Scientist: The target is 7,8-dihydroneopterin aldolase from Bacteroidales: MQIELKQMKFYAYHGVMEQERKVGNNFLVDIGLETDAEQSVISDDLSDTISYADVFQIVQAEMQIPSKLLEHVCGRIISAIHERWETQVRSVDVRLAKLNPPFGGDVKEAAVRIKRVFQSV

The starting nanobody, numbered sequentially, is: QVQLVESGGGLVQAGGSLRLSCAASGRTISDYIMAWFRQAPGKEREFVAAVGFFDYTNYADSVKGRFTISRDNAKNTVFLQMNSLKPEDTAVYYCAAFEFMFAAYHEENADYWGQGTQVTVSS

Predicted structure:
């Protein structure tokens, strides 16, 4: 079963330049999870599924901690999701996009995408 | 365009209660973080409360336990229940909408504002 949270909107302070970490920027986050917790497809029981609200809260907490590199933020998000659902999550796919990056020129976004696959326990 | 209209302000005695409403039109409030700010005479506009995605709430320390923010998406309306009111709660209360999530909500980051409603708490 795949679970997706798309286009989560955050104002955050990630960036290599010091000015970026002081002023901040708009970010979009997309999350995909692969999970074995498919019992909720049959049971309609909330205890058998991964809560979208809990995933959102993890992402929000990590986005509040500034990093220089976007891949470092993605790594923290992946690790936090995996720690929360160690036995249920088979993979985490994170896309983090900085909107209107301060590079000069007409670039709408700069993004990093990392997918991590975990072994069954 | 989002239009925000506050109501429910007035004069109340200390220890009393008021419920503020913020009616939104143009867009659904479920797409925004909805917030209340207030401005006392001669002071800067300060954050009071916010309700965001999945109905998660944040409160200023000065109002925790006394104020409750809520929303009714069907009515496109945000509420602020104010209990145990103090004279220091006297201010113009503003409804605001934010497109992006912030660690701390500041007035300069709001995308839309209401006109404000006066709350006066007498001793």
């Amino acid at each position: 079963m795949q679970i997706e949270l798309k286009q989560m909107k955050f104002y955050a302070y990630h960036g290599v330049m010091e000015q970026e970490r002081k002023v901040g920027n708009n970010f979009l986050v997309d999350i995909g999870l692969e999970t074995d917790a498919e019992q909720s497809v049959i049971s309609d029981d909330l205890s058998d599924t991964i809560s979208y609200a809990d995933v959102f809260q993890i992402v929000q907490a990590e986005m509040q901690i500034p990093s220089k590199l976007l891949e470092h933020v993605c790594g923290r998000i992946i690790s936090a999701i995996h720690e929360r659902w160690e036995t249920q999550v088979r993979s985490v796919d994170v896309r983090l996009a900085k909107l209107n990056p301060p590079f000069g020129g007409d670039v709408k976004e700069a993004a990093v995408r990392i997918k991590r696959v975990f072994q069954s326990v | 365009q989002v239009q925000l209209v506050e109501s429910g302000g007035g004069l109340v005695q200390a220890g009393g209660s008021l419920r503020l409403s913020c009616a939104a039109s143009g867009r659904t409030i479920s797409d925004y973080i909805m917030a209340w700010f207030r401005q006392a005479p001669g002071k800067e506009r300060e954050f009071v409360a916010a309700v965001g995605f999945f109905d998660y709430t944040n409160y200023a320390d000065s109002v925790k336990g006394r104020f409750t923010i809520s929303r009714d998406n069907a009515k496109n309306t945000v509420f602020l229940q104010m209990n145990s009111l103090k004279p220091e709660d006297t201010a113009v209360y503003y409804c605001a909408a934010f497109e992006f999530m912030f660690a701390a909500y500041h007035e300069e980051n709001a995308d839309y504002w209401g006109q404000g409603t006066q709350v006066t708490v007498s001793s």

All structures and binding outcomes here are computed, not measured.

The first candidate puts tryptophan in place of the binder's Phe100, a CDR3 residue touching target Lys9, Phe10, Asn26 and Leu99. What happens to binding?

Colleague: Predicted binding is roughly unchanged, so the starting design remains the running best. Tryptophan keeps those contacts and adds target Leu28, suggesting room for a bigger ring but little reward.

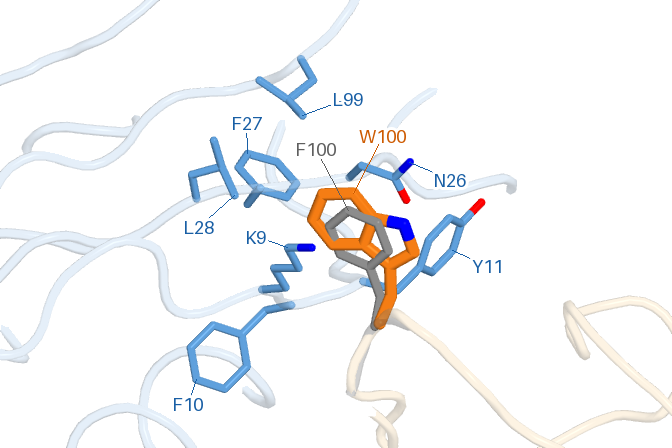
Tryptophan (orange) in place of Phe100 (gray), with target residues including Phe10, Leu28 and Leu99 (blue). Throughout, dashed lines are the polar contacts of just the one model drawn; only those that persist from model to model count as bonds in the text.

Scientist: Take glutamate in place of CDR2's Tyr56, which touches target Gln57, with valine in place of CDR3's Phe102, which touches target Tyr11. Stronger binder, weaker binder, or no change?

Colleague: Much weaker, by prediction, with no reliable placement on the target. Losing either ring or adding a charge could be responsible.

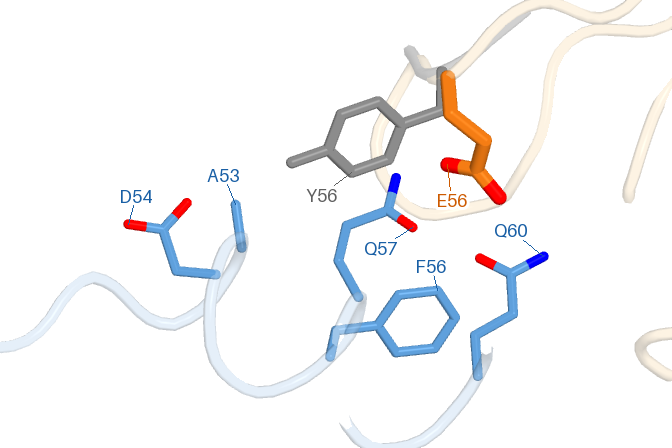
Glutamate in place of Tyr56, overlaid on the earlier pose near target Asp54 and Gln57.

Scientist: In CDR2, Phe53 rests against target Phe56. Verdict on histidine in its place?

Colleague: Neutral in the predictions, so phenylalanine stays. Histidine also meets target Phe56, so a more polar ring apparently serves.

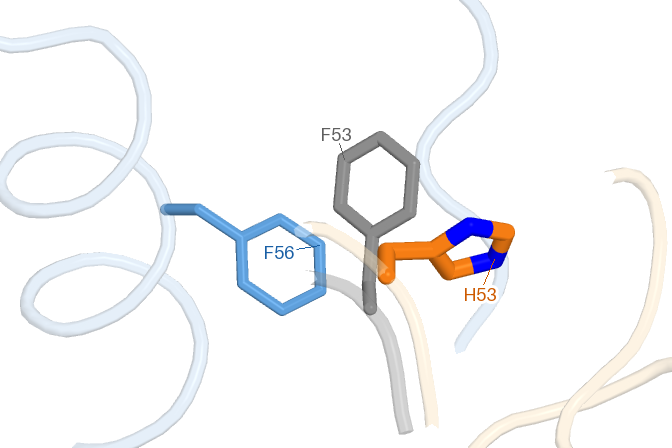
Histidine in place of Phe53, beside target Phe56.

Scientist: What's the binding outcome of tryptophan in place of Phe102, the partner of target Tyr11?

Colleague: A large predicted reduction, leaving the binding geometry uncertain. The double ring may be too bulky there.

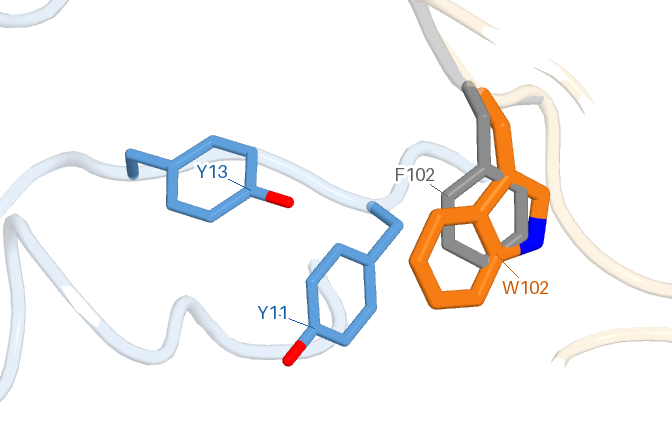
Tryptophan in place of Phe102, with target Tyr11 and Tyr13.

Scientist: Could methionine in place of Tyr56, against target Gln57, cost the binder some grip?

Colleague: No, the modelled grip tightens, making this the running best. Methionine keeps Gln57 and also reaches target Phe56, perhaps because its flexible, nonpolar chain fits along that helix.

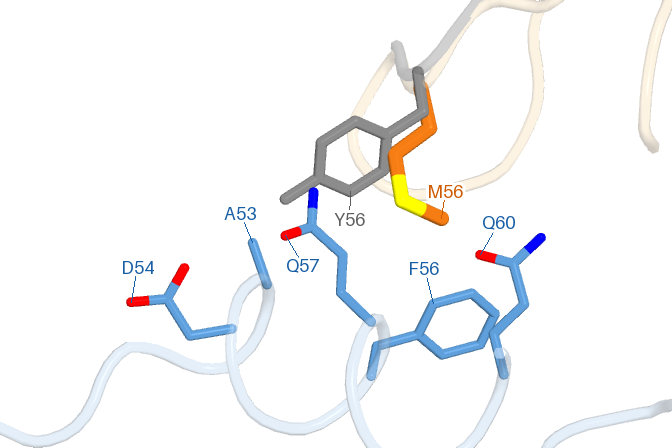
Methionine in place of Tyr56, with target Phe56 and Gln57.

Scientist: With Met56 carried forward, might tryptophan in place of Phe102, beside target Tyr11, be expected to bind more poorly?

Colleague: Yes, poorer binding is expected. Tryptophan does touch Tyr11 this time, so the contacts don't explain the loss.

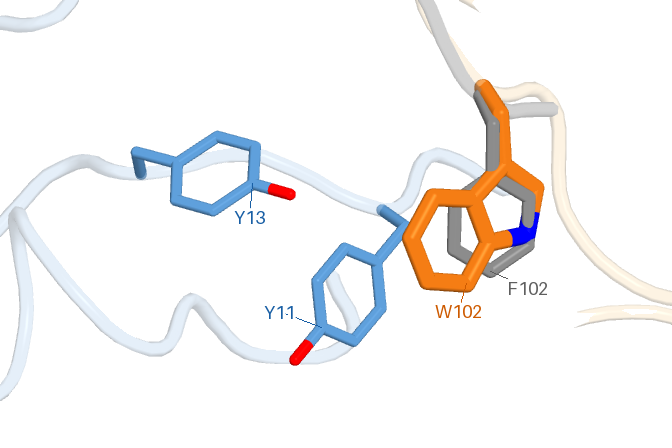
Tryptophan in place of Phe102, near target Tyr11 and Tyr13.

Scientist: Binder Phe100 still meets target Lys9, Phe10, Asn26 and Leu99. What happens with tryptophan in its place now?

Colleague: Nothing really; predicted binding is similar, and the running best stands. Tryptophan again adds target Leu28 without evident benefit.

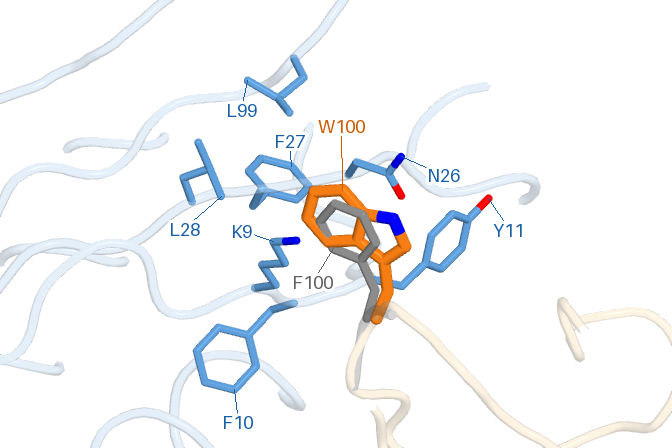
Tryptophan in place of Phe100, among target Phe10, Leu28 and Leu99.

Scientist: Next is valine in place of Phe100 at that same patch, plus leucine in place of Phe102 at target Tyr11. Stronger, weaker, or no change?

Colleague: Far weaker, as computed, and no convincing bound arrangement emerges. Both replacements are hydrophobic, so ring shape or size may matter, though this pair can't show where.

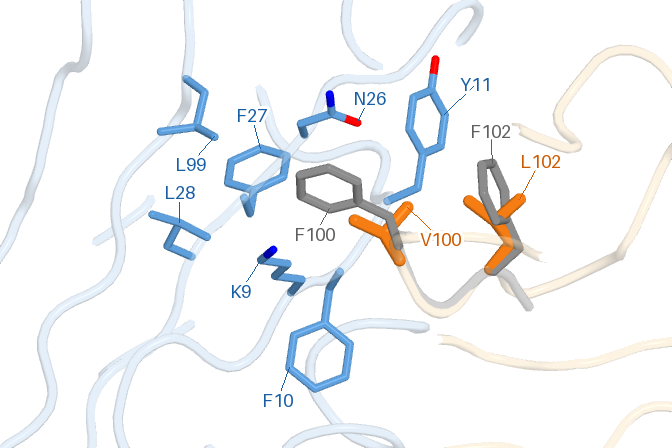
Valine and leucine in place of Phe100 and Phe102, overlaid on the earlier pose near target Phe10 and Tyr11.

Scientist: Verdict on isoleucine alone in place of Phe102, against target Tyr11?

Colleague: Predicted to be strongly detrimental, with the nanobody's position unresolved. A branched chain probably can't replace a flat ring against that tyrosine.

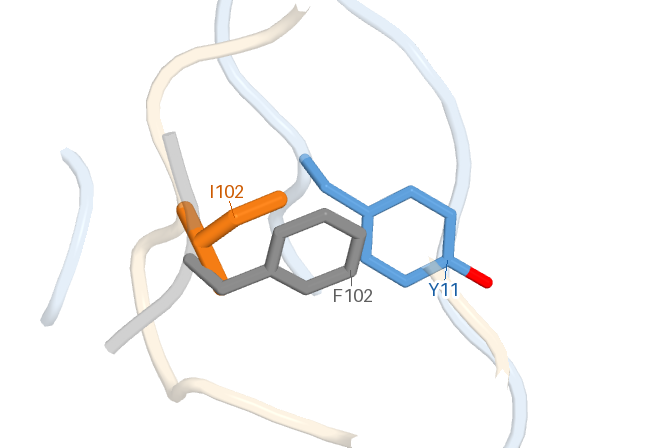
Isoleucine in place of Phe102, beside target Tyr11.

Scientist: CDR3's Ala103 touches target Gln64. What's the outcome of tryptophan in its place?

Colleague: A reduction in predicted binding. Tryptophan still touches only Gln64, so its bulk may be awkward beside the helix.

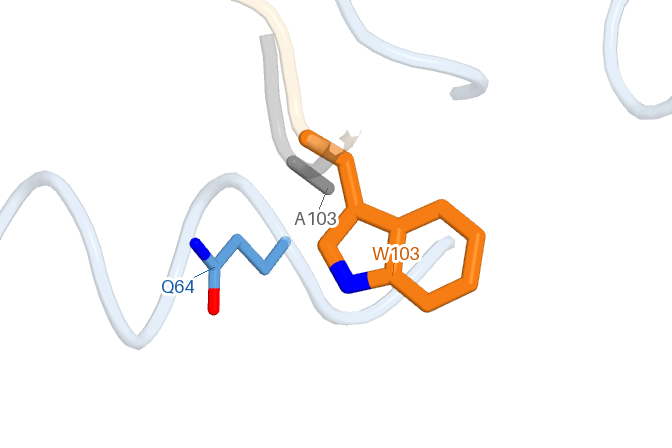
Tryptophan in place of Ala103, beside target Gln64.

Scientist: CDR2's Phe54 nestles against target Tyr52, Ala53 and Phe56. Could methionine in its place cost some grip?

Colleague: Yes, the modelled grip loosens sharply, and there's no dependable pose. This aromatic stretch of helix probably prefers a rigid ring.

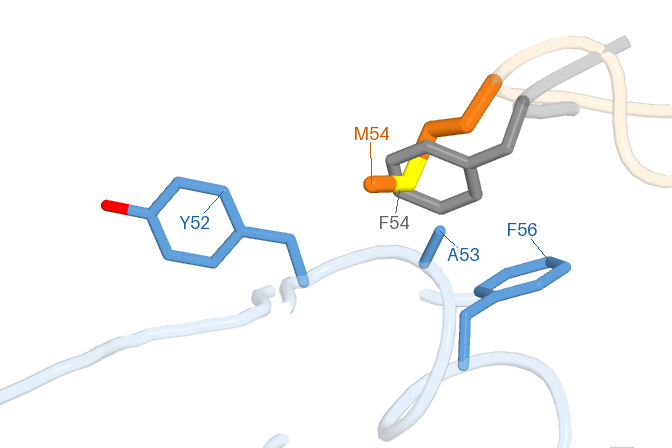
Methionine in place of Phe54, with target Tyr52, Ala53 and Phe56.

Scientist: Consider tyrosine in place of Phe53, which touches target Phe56, with asparagine in place of CDR3's His106, which has no lasting target contact. Might this candidate bind more poorly?

Colleague: No; it's expected to bind better, and both mutations enter the running best. Tyr53 still meets target Phe56, while Asn106 makes no consistent contact. That leaves the gain unexplained, and neither mutation can take sole credit.

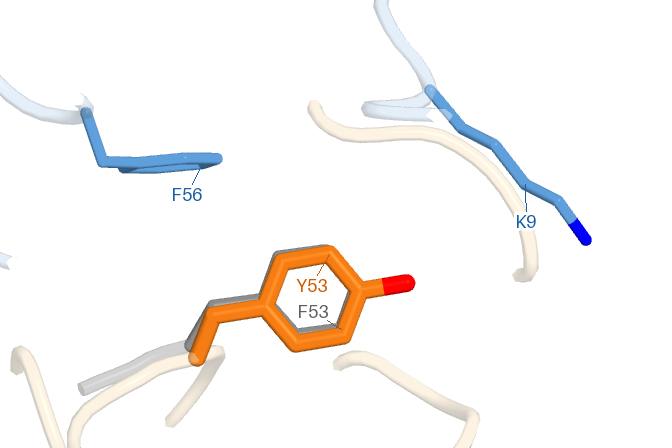
Tyrosine in place of Phe53, with target Lys9 and Phe56.

Scientist: On that background, what happens with tryptophan in place of Phe102, against target Tyr11?

Colleague: Predicted binding gets weaker again. The Tyr11 contact survives, so the trouble may lie in how the larger ring fits.

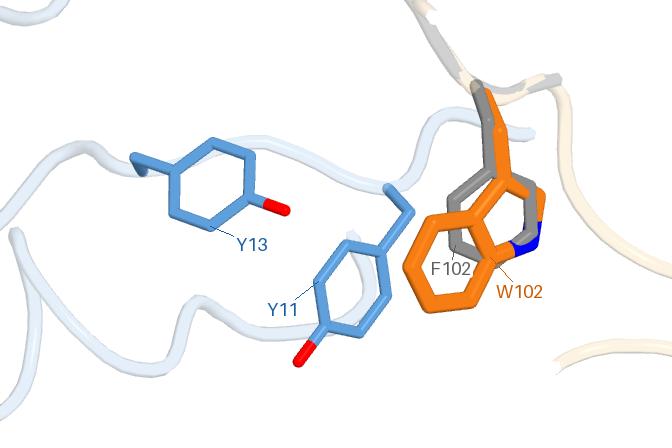
Tryptophan in place of Phe102, alongside target Tyr11 and Tyr13.

Scientist: CDR3's Met101 forms backbone-to-backbone hydrogen bonds with target Lys9 and Tyr11, and touches target Phe10, Phe56 and Gln60. With valine in its place, is binding stronger, weaker, or unchanged?

Colleague: Stronger, by prediction, and this becomes the running best. Valine gives up target Phe56 but keeps the rest. Beta-branched residues favor extended backbones, so it may steady the pairing with the target's strand.

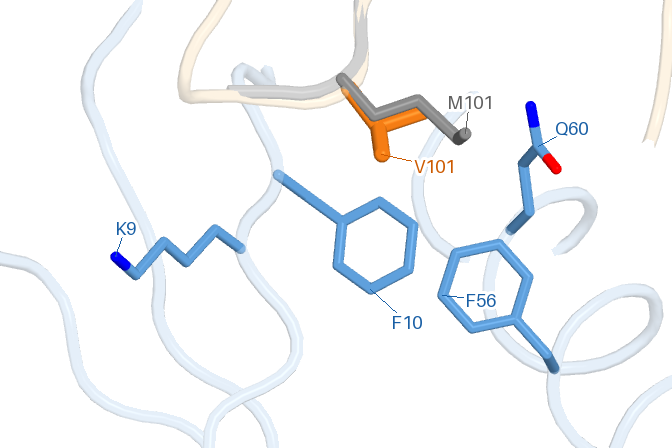
Valine in place of Met101, with target Lys9, Phe10, Phe56 and Gln60.

Scientist: Verdict on isoleucine in place of Tyr53, at target Phe56, together with leucine in place of Phe100, at target Lys9, Phe10, Asn26 and Leu99?

Colleague: Highly detrimental in the predictions, with no trustworthy placement. Losing either ring could account for it.

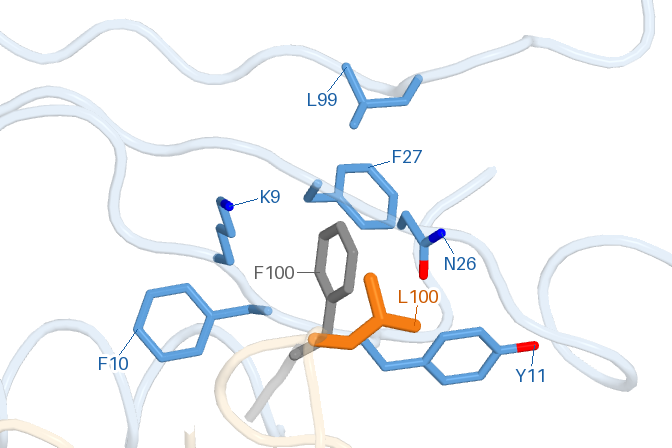
Leucine in place of Phe100, overlaid on the earlier pose near target Phe10 and Leu99.

Scientist: What's the outcome of asparagine in place of Phe100, on that same patch of strands?

Colleague: A steep reduction in computed binding, without a clear bound position. A small polar amide probably suits target Phe10 and Leu99 poorly.

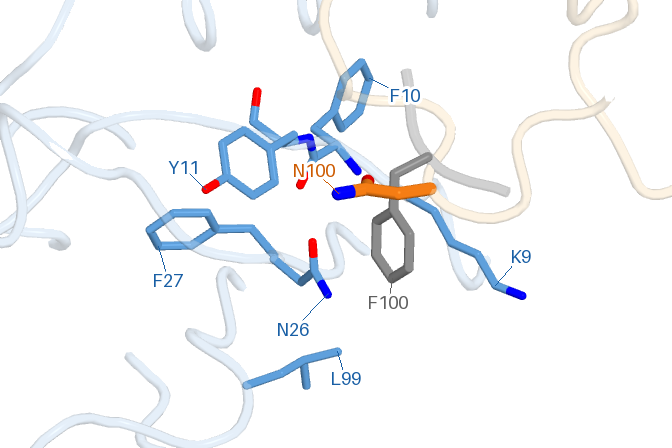
Asparagine in place of Phe100, near target Phe10, Asn26 and Leu99.

Scientist: Binder Val101 pairs with the backbone of target Lys9 and Tyr11 and touches target Phe10 and Gln60. Could tryptophan in its place cost some grip?

Colleague: Yes, the predicted grip loosens greatly. Yet tryptophan keeps those interactions, reaches target Gln64 and hydrogen-bonds to Gln60. The contacts don't explain the drop, though crowding might.

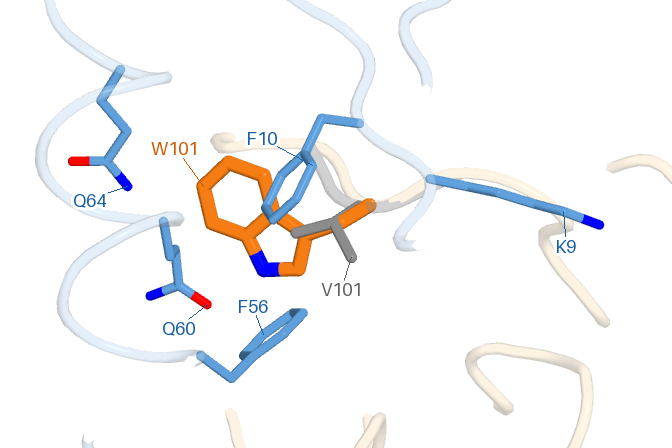
Tryptophan in place of Val101, with target Phe10, Gln60 and Gln64.

Scientist: Might valine alone in place of Phe100, against target Lys9, Phe10, Asn26 and Leu99, bind more poorly?

Colleague: Yes, far poorer binding is expected, with no settled pose. Valine is probably too small to cover the patch, even with binder Phe102 intact.

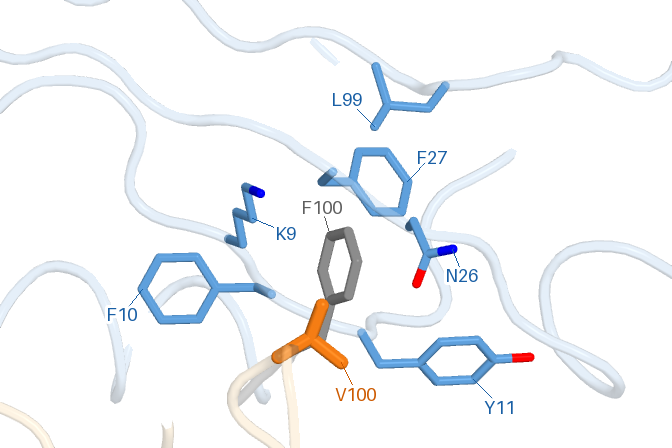
Valine in place of Phe100, near target Lys9, Phe10 and Leu99.

Scientist: Which design is best overall?

Colleague: The one carrying Tyr53, Met56, Val101 and Asn106: QVQLVESGGGLVQAGGSLRLSCAASGRTISDYIMAWFRQAPGKEREFVAAVGYFDMTNYADSVKGRFTISRDNAKNTVFLQMNSLKPEDTAVYYCAAFEFVFAAYNEENADYWGQGTQVTVSS

It is predicted to bind far better than the start, with moderate confidence in the modelled interface.

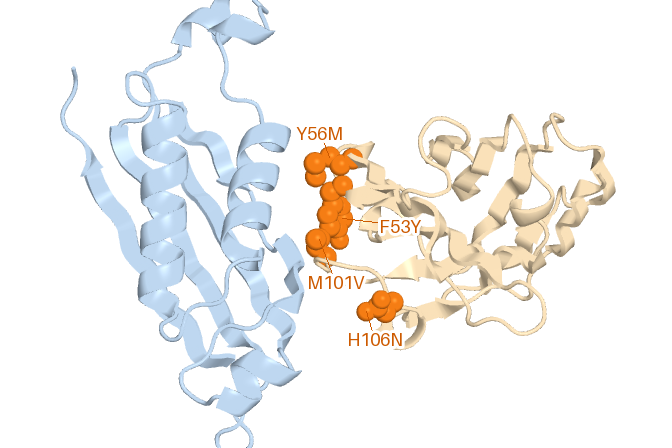
The final complex, with the target pale blue, the binder pale orange and the changed side chains as orange spheres.

Scientist: So what does this target want from a binder?

Colleague: The predictions favor a CDR3 that pairs its backbone with target Lys9 and Tyr11, using compact valine at binder position 101 between aromatic rings. Position 100 accepts phenylalanine or tryptophan, while 102 does best with phenylalanine against target Tyr11. Binder Glu99 forms a salt bridge with target Lys9, though no mutation tests its worth.

Against the helix around target Phe56, they favor phenylalanine at binder position 54 and methionine at 56. Position 53 tolerates several rings, with tyrosine's gain seen only alongside Asn106.

They disfavor trading the rings at binder positions 54, 100 and 102 for the nonaromatic side chains tried, and putting tryptophan at 101, 102 or 103. Fit appears to matter more here than extra contacts.